# Interface swaps in a minibinder against an aphid serine/threonine kinase

Target, a non-specific serine/threonine protein kinase from Aphidinae: MDSYNIVGVLGRGAFGVVELVRDFNLKKLAVMKTIHIKSMSTKNVKEAIKEIQILQMLNHPNIIRYYNSFQNKQSFHIIMEYAIHGTLENFVNKCSQTSNYIAQNCVLNIFSQLTMAVDYIHKMKIIHSDINPMNILLTGSQGTIVKLGDFGSSRILTNDKIIGENWCTPCYMSPEQCCGKPLRLKTDIWQIGCVLYYLITSKHPFYAESLADTISSIVEGVLSFSEKITFYDNDVIMLLHELLNRDPTVRPNASAILSNPFILPYVLNSNCHWPKSGRKVLNKNY

Starting minibinder, 92 residues: GILTKEDAIQVVEFLIEKLKEMPEEKEFREIAKALKEDLEKAKSDEEAQKAQFKVFEKNPDLIFFFWQAKHKAEFPDYDNMSPAEKAVYEDN

Backbone model:
Amino acid sequence: MDSYNIVGVLGRGAFGVVELVRDFNLKKLAVMKTIHIKSMSTKNVKEAIKEIQILQMLNHPNIIRYYNSFQNKQSFHIIMEYAIHGTLENFVNKCSQTSNYIAQNCVLNIFSQLTMAVDYIHKMKIIHSDINPMNILLTGSQGTIVKLGDFGSSRILTNDKIIGENWCTPCYMSPEQCCGKPLRLKTDIWQIGCVLYYLITSKHPFYAESLADTISSIVEGVLSFSEKITFYDNDVIMLLHELLNRDPTVRPNASAILSNPFILPYVLNSNCHWPKSGRKVLNKNY
Amino acid sequence: GILTKEDAIQVVEFLIEKLKEMPEEKEFREIAKALKEDLEKAKSDEEAQKAQFKVFEKNPDLIFFFWQAKHKAEFPDYDNMSPAEKAVYEDN
Repeated sequence: MDSYNIVGVLGRGAFGVVELVRDFNLKKLAVMKTIHIKSMSTKNVKEAIKEIQILQMLNHPNIIRYYNSFQNKQSFHIIMEYAIHGTLENFVNKCSQTSNYIAQNCVLNIFSQLTMAVDYIHKMKIIHSDINPMNILLTGSQGTIVKLGDFGSSRILTNDKIIGENWCTPCYMSPEQCCGKPLRLKTDIWQIGCVLYYLITSKHPFYAESLADTISSIVEGVLSFSEKITFYDNDVIMLLHELLNRDPTVRPNASAILSNPFILPYVLNSNCHWPKSGRKVLNKNY
Repeated sequence: GILTKEDAIQVVEFLIEKLKEMPEEKEFREIAKALKEDLEKAKSDEEAQKAQFKVFEKNPDLIFFFWQAKHKAEFPDYDNMSPAEKAVYEDN
């Protein structure tokens, strides 16, 4: 038997289950994703292997950590970081019950960490393609550490050609996704723009009652704002318009976003885990 | 919190060393060396922070290398850790 005790089920899908587990030796919680490969097509097995390969490449403070993987004859098991404060969607829903808006410093702290994760994967030519509040997780003792997760739709940009035909959350689809155009790094930039809008307004941009109306709103609609935007500096609103430009070539890349004078303080002053003992290690020049 | 002047110098020293391994990034290495000199001359942590802002505003791609250097400086043996060790180390 593996070294993990199942604590509970976090979710189920077409090809597997996501479970909360405890590492027997460390008594630490983790997430185990089980992908049942016995009934999968050869194509779908290759896609699952690509997800594992992508996760193994990633080492960033703002990305859900891969710990281990193992397989048996019928399934893959992926052991990953458990983010104890849940999803960004849960956070925004809780805030909406108790306040009219999320403070700008909190919005920008979350957005900057998300953008740093995106900059990292884009430097590696990885497109996430499914960035939304359910795939953004919060952790750390105060729930202030942002982790990008769920690389199940992610793709490595191999040449300038075909990106996979995978799915994303409908109201977070980019115009190029809605129009069946190839995915690009700027697809992720649109999606973090949708997340910024969500943080500001507590509402999904371009939401409509039907999928067809949602797609029409994304492709043709005008971005509307609630009165909540009056709680935020104009620089934030101007950035949001840049991120949600329908032309992906006009959208800034992640590095450009991070270097913005309005964002950069949050990047440089972000909560880098400075353990007290690690401070001496830093000063000794390894 | 705001990095102290001393901590910023240490991170930039790691950045310079990292960039030596990448001959194609010679321009970034020279920019990082100039930043180190400006940090050494800074009179306060706030002045050191302003020097960093100016460099990264003009050189956004350098932010990527700075983060890698900062992460390496905070967790110097991280890449050699087992997955279990990484989980324990990063939670502390």

The site was largely helical, with a hydrophobic patch formed by target Leu258, Leu264, Pro265 and Leu268, and with target Met116, Tyr120, Lys123 and Trp274 also taking part. The starting binder engaged it mainly through helices 3 and 4. All structures and outcomes are computational predictions, untested by experiment. Each design was made from, and compared with, the best one so far, called the parent.

## Gln52Arg + Phe53Gly + Phe56Met

These helix 3 swaps came out behind in the prediction. Binder Gln52 had grazed target Leu268, while both phenylalanines lay against target Leu264 and Leu268. The variant could not be placed reliably. Glycine removes a side chain and destabilizes helices, which may have contributed.

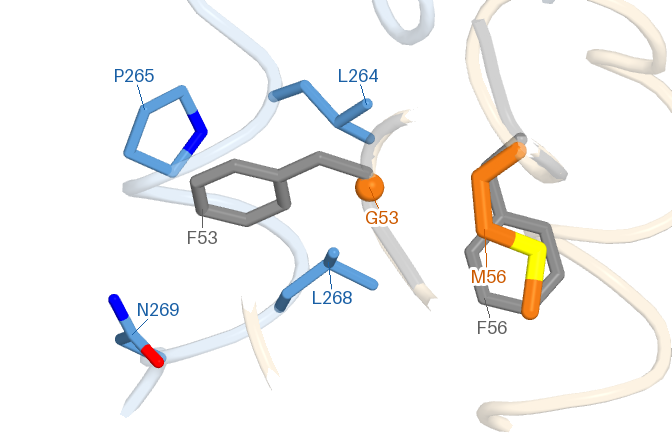
Phe53Gly + Phe56Met overlaid on the parent pose near target Leu264, Pro265 and Leu268, with old side chains gray, new ones orange and target residues blue. In every panel, a dashed line is a polar contact in that particular model; the text counts only contacts that most of the models share.

## Ile63Phe + Trp67Val

Predicted affinity was lower with this helix 4 pair. Binder Ile63 had rested on target Leu258 and Ser259, and binder Trp67 on target Pro61, Met116, Ser270 and Cys272. No dependable pose emerged, and this design alone could not separate the swaps.

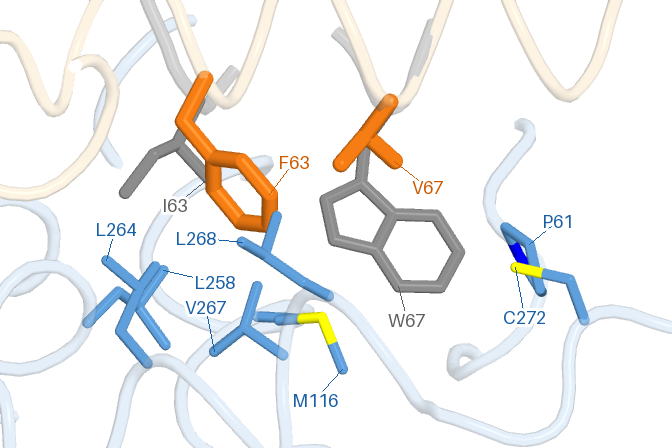
Ile63Phe + Trp67Val overlaid on the parent pose near target Pro61, Met116 and Leu258.

## Gln52Lys + Asp61Asn + Glu90Asp

This combination was predicted to be deleterious. Binder Asp61 (helix 4) and Glu90 (helix 5) had formed salt bridges with target Lys123 and Arg65, respectively. Neutralizing one acid and shortening the other could have weakened both, although the new pose was uncertain.

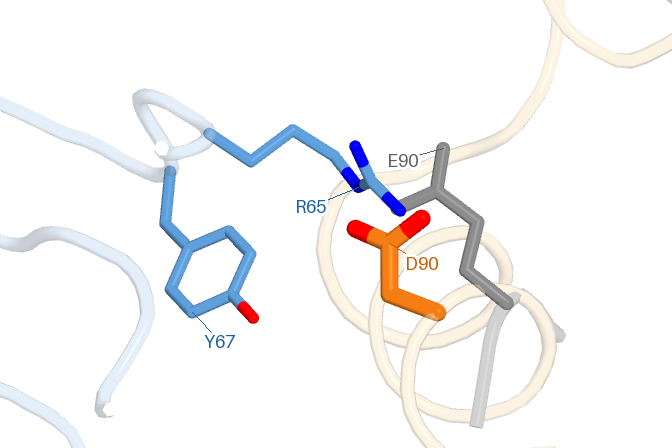
Glu90Asp overlaid on the parent pose beside target Arg65 and Tyr67.

## Phe14Leu + Asp61Gln

The two swaps gave a predicted loss. Binder Phe14, in helix 1, had contacted target Leu282 and Asn285. The new contacts were unresolved, but glutamine, like asparagine, lacks the charge to form a salt bridge with target Lys123.

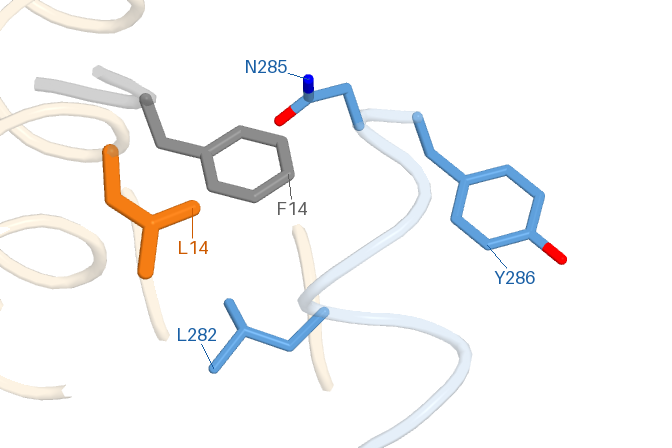
Phe14Leu overlaid on the parent pose near target Leu282, Asn285 and Tyr286.

## Pro60Gln + Asp91Trp

This design was inferior by the score. Binder Pro60, in helix 4, had sat against target Ser255 and Ser259, and binder Asp91, in helix 5, had paired with target Lys28. Losing proline's rigidity or the acid's charge may have mattered, but no reliable pose showed which.

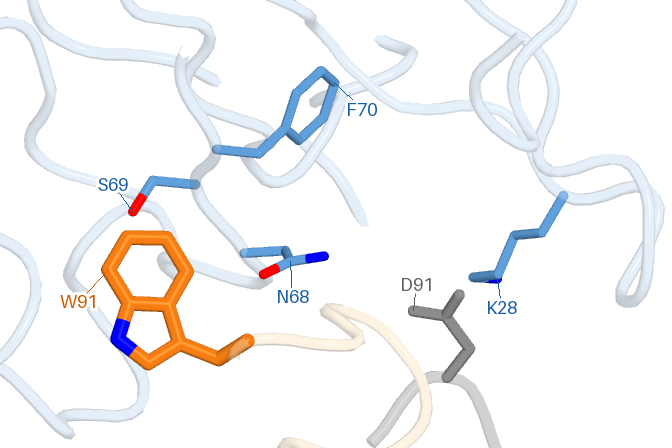
Asp91Trp overlaid on the parent pose near target Lys28 and Phe70.

## Gln52Trp + Ile63Val

The pair fell behind the parent in the prediction. It put a bulky ring where the binder had only brushed target Leu268 and shortened the side chain facing target Leu258. Crowding and lost packing were both plausible, as the binder's placement was uncertain.

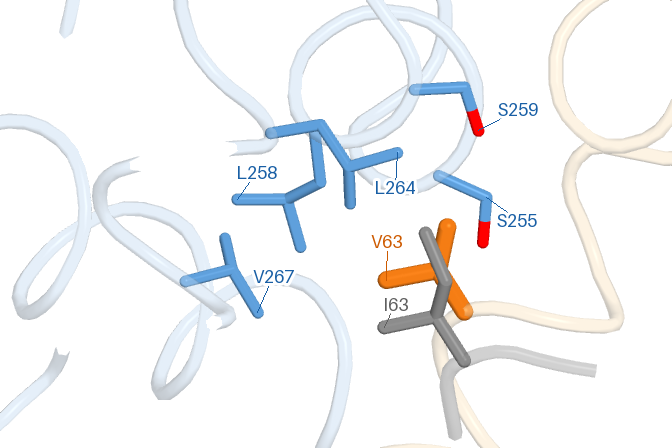
Ile63Val near target Leu258, Ser259 and Leu264.

## Gly1Ser + Phe75Tyr

These loop swaps came out ahead in the prediction and were carried forward. Binder position 1 only grazed target Asn269 before and after. Binder Phe75 had lacked a steady partner, whereas Tyr75 lay against target Trp274, suggesting a benefit from aromatic packing, though neither swap was tested alone.

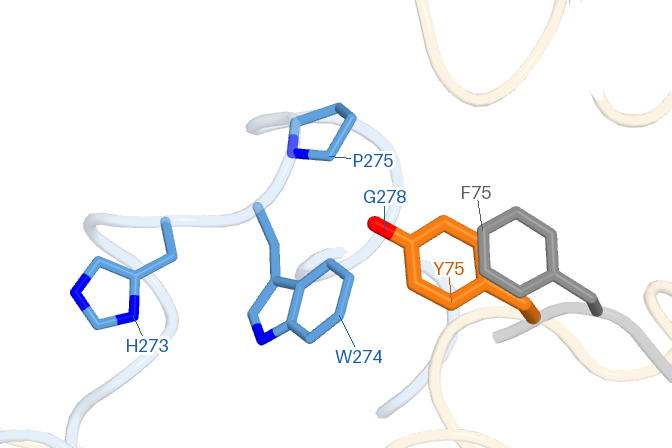
Phe75Tyr beside target His273, Trp274 and Pro275.

## Phe56His + Lys70His

The two histidines produced a large predicted loss. Binder Phe56 had covered target Leu264 and Leu268, while binder Lys70, in helix 4, had skimmed target Leu268, Ser270, Asn271 and Trp274. The variant had no trustworthy pose. A polar imidazole probably suited the leucine patch poorly.

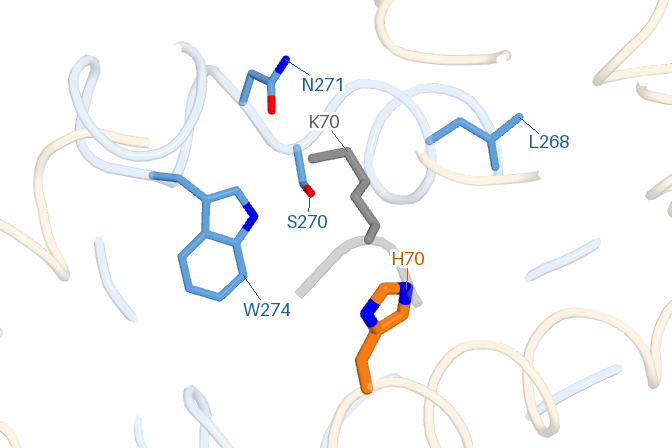
Lys70His overlaid on the parent pose near target Leu268, Asn271 and Trp274.

## Gln52Leu + Trp67Val

Predicted affinity was much higher, and this design became the parent. Binder Leu52 settled against target Leu268, which glutamine had only brushed. Binder Trp67 had contacted target His60, Pro61 and Met116, whereas Val67 just reached target Met116 and Val267. Binder His71 also lost target Pro61.

Because Trp67Val had appeared in a losing design, the gain may reflect leucine's hydrophobic fit, though no design isolated it. The large ring at binder position 67 was evidently dispensable here.

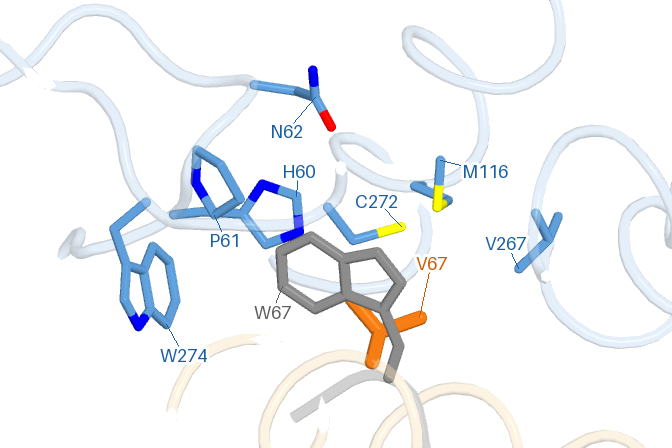
Trp67Val near target His60, Pro61, Met116 and Val267.

## Gln49His + Phe56Trp

This helix 3 pair was predicted to be strongly deleterious. Binder Gln49 had lightly touched target Leu268 and Asn269. Tryptophan may have been too large for the place binder Phe56 occupied on target Leu264 and Leu268, but the pose was too uncertain to confirm this.

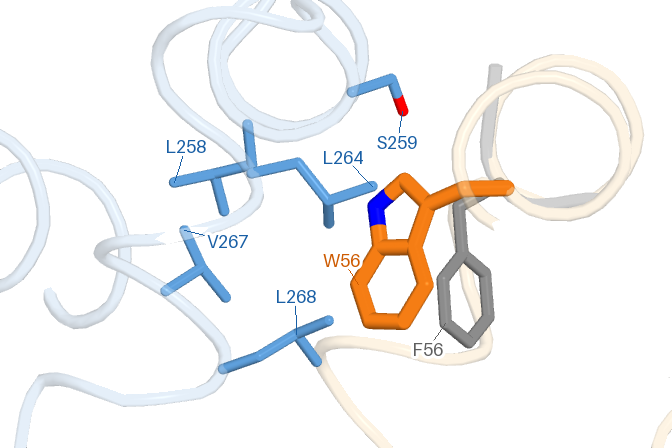
Phe56Trp near target Leu258, Leu264 and Leu268.

## Asp38Glu + Phe53Ile

The design was superior by the score, and both swaps were kept. Binder position 38, in helix 2, made no steady contact in either form. Binder Phe53 had covered target Leu264, Pro265 and Leu268; in a shifted pose, Ile53 covered target Pro261, Leu264 and Pro265, and binder Glu57 also reached Pro261. The branched side chain may have fitted this proline-lined surface better.

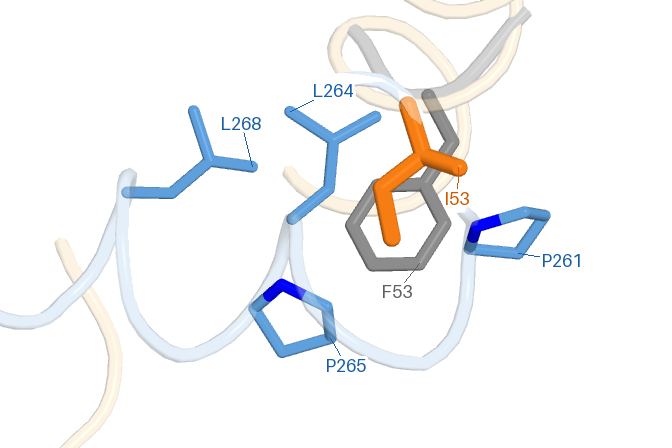
Phe53Ile near target Pro261, Leu264, Pro265 and Leu268.

## Phe56Leu + Phe66Asn + Asn92Tyr

These swaps came out far behind in the prediction. In a different pose, binder Leu56 kept target Leu268 but lost Leu264, and binder Asn66, in helix 4, hardly reached the Leu268 that phenylalanine had covered. The binder's previously unengaged last residue, now tyrosine, met target Tyr82. Thinner coverage of the leucine patch was a likely cause.

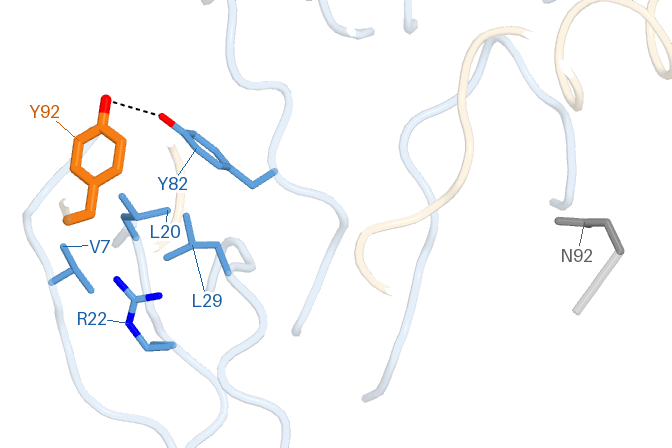
Asn92Tyr near target Leu20, Leu29 and Tyr82, with the parent overlaid on the new pose.

## Glu57Val + Pro76Tyr + Val88Trp

This set was predicted to be neutral and was not kept. Binder Val57 retained target Pro261, the loop swap at 76 lost target Val281, and binder Trp88, in helix 5, gained target Gly278. The pose shifted, adding contacts with target Arg279 while binder Ile53 lost both target prolines. These changes may have cancelled out.

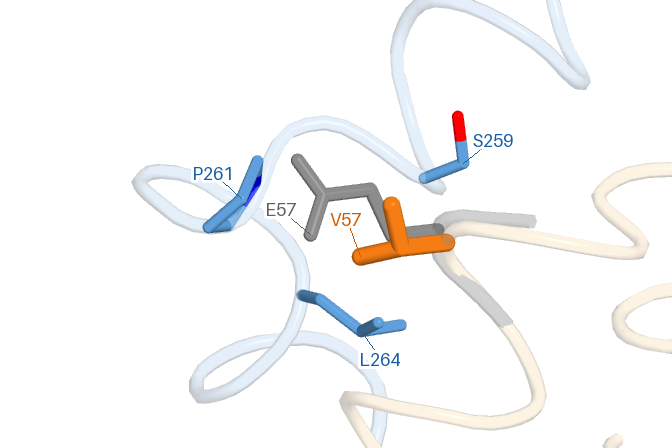
Glu57Val beside target Ser259, Pro261 and Leu264.

## Tyr75Gln + Asp77Met

Predicted affinity was essentially unchanged, so the parent was retained. Neither binder loop position had a steady contact in this parent. With a shift in pose, binder Met77 met target Trp274 and Pro275 to no evident advantage, while binder Gln75 stayed unengaged.

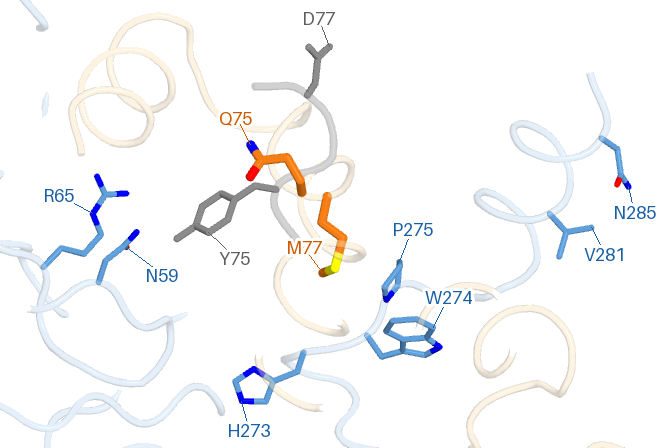
Tyr75Gln + Asp77Met near target Arg65, Trp274 and Pro275.

## Ile2Leu + Ala73Val + Glu74Leu

The three swaps gave a predicted gain and were kept. Binder loop position 2 still grazed target Asn269. In helix 4, position 73 lost light contacts with target Ser277 and Leu282, and position 74 lost its packing and hydrogen bond with target Trp274.

These local changes did not explain the gain, which may have come from the shifted pose. Binder Lys70 now hydrogen-bonded to the backbone of target Val267, binder Tyr75 met target Asn271, and binder Asp79 formed a salt bridge with target Arg65.

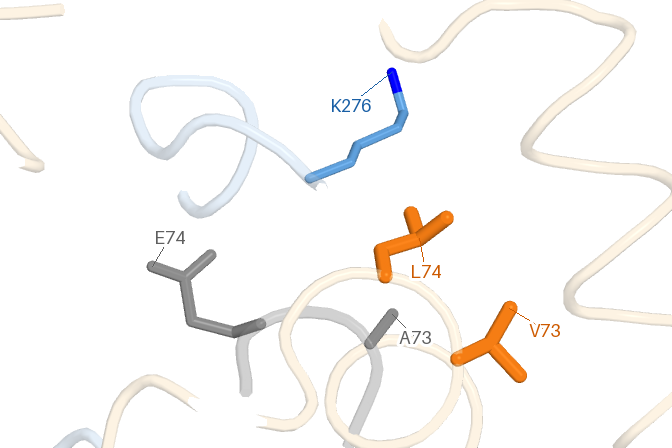
Ala73Val + Glu74Leu near target Lys276, with the parent overlaid on the new pose.

## Gly1Ser + Ile2Leu + Asp38Glu + Gln52Leu + Phe53Ile + Trp67Val + Ala73Val + Glu74Leu + Phe75Tyr

The last design was the best overall, far ahead of the start in the prediction and with a confidently modelled interface.

Final sequence: SLLTKEDAIQVVEFLIEKLKEMPEEKEFREIAKALKEELEKAKSDEEAQKALIKVFEKNPDLIFFFVQAKHKVLYPDYDNMSPAEKAVYEDN

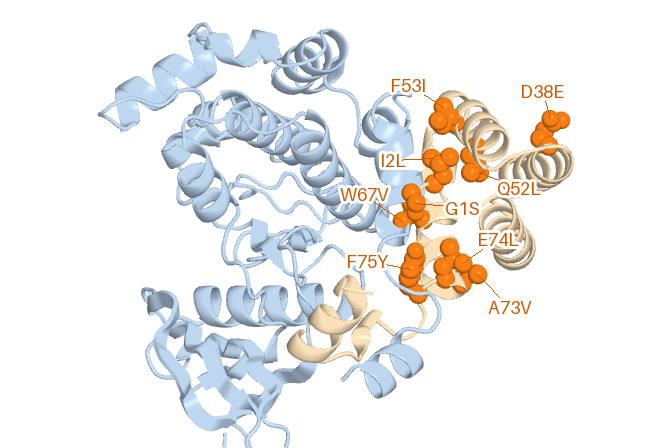
The final complex, with the target pale blue, the binder pale orange and side chains that differ from the start as orange spheres.

The predictions favored hydrophobic coverage of target Leu258, Pro261, Leu264, Pro265 and Leu268, using aliphatic side chains at binder positions 52, 53 and 63 and phenylalanines at 56 and 66. Binder Phe64 lay against target Tyr120 and Lys123, and a small valine at 67 sufficed against target Met116. Around this core, the favored design paired binder Asp61 and Asp79 with target Lys123 and Arg65, while binder Lys70 and Tyr75 hydrogen-bonded to the target backbone.

The predictions disfavored every design that replaced binder Phe56 or Ile63 or neutralized Asp61, although other swaps always accompanied these. Extra peripheral contacts did not reliably help, so coverage of the leucine patch appeared to be the feature most worth preserving.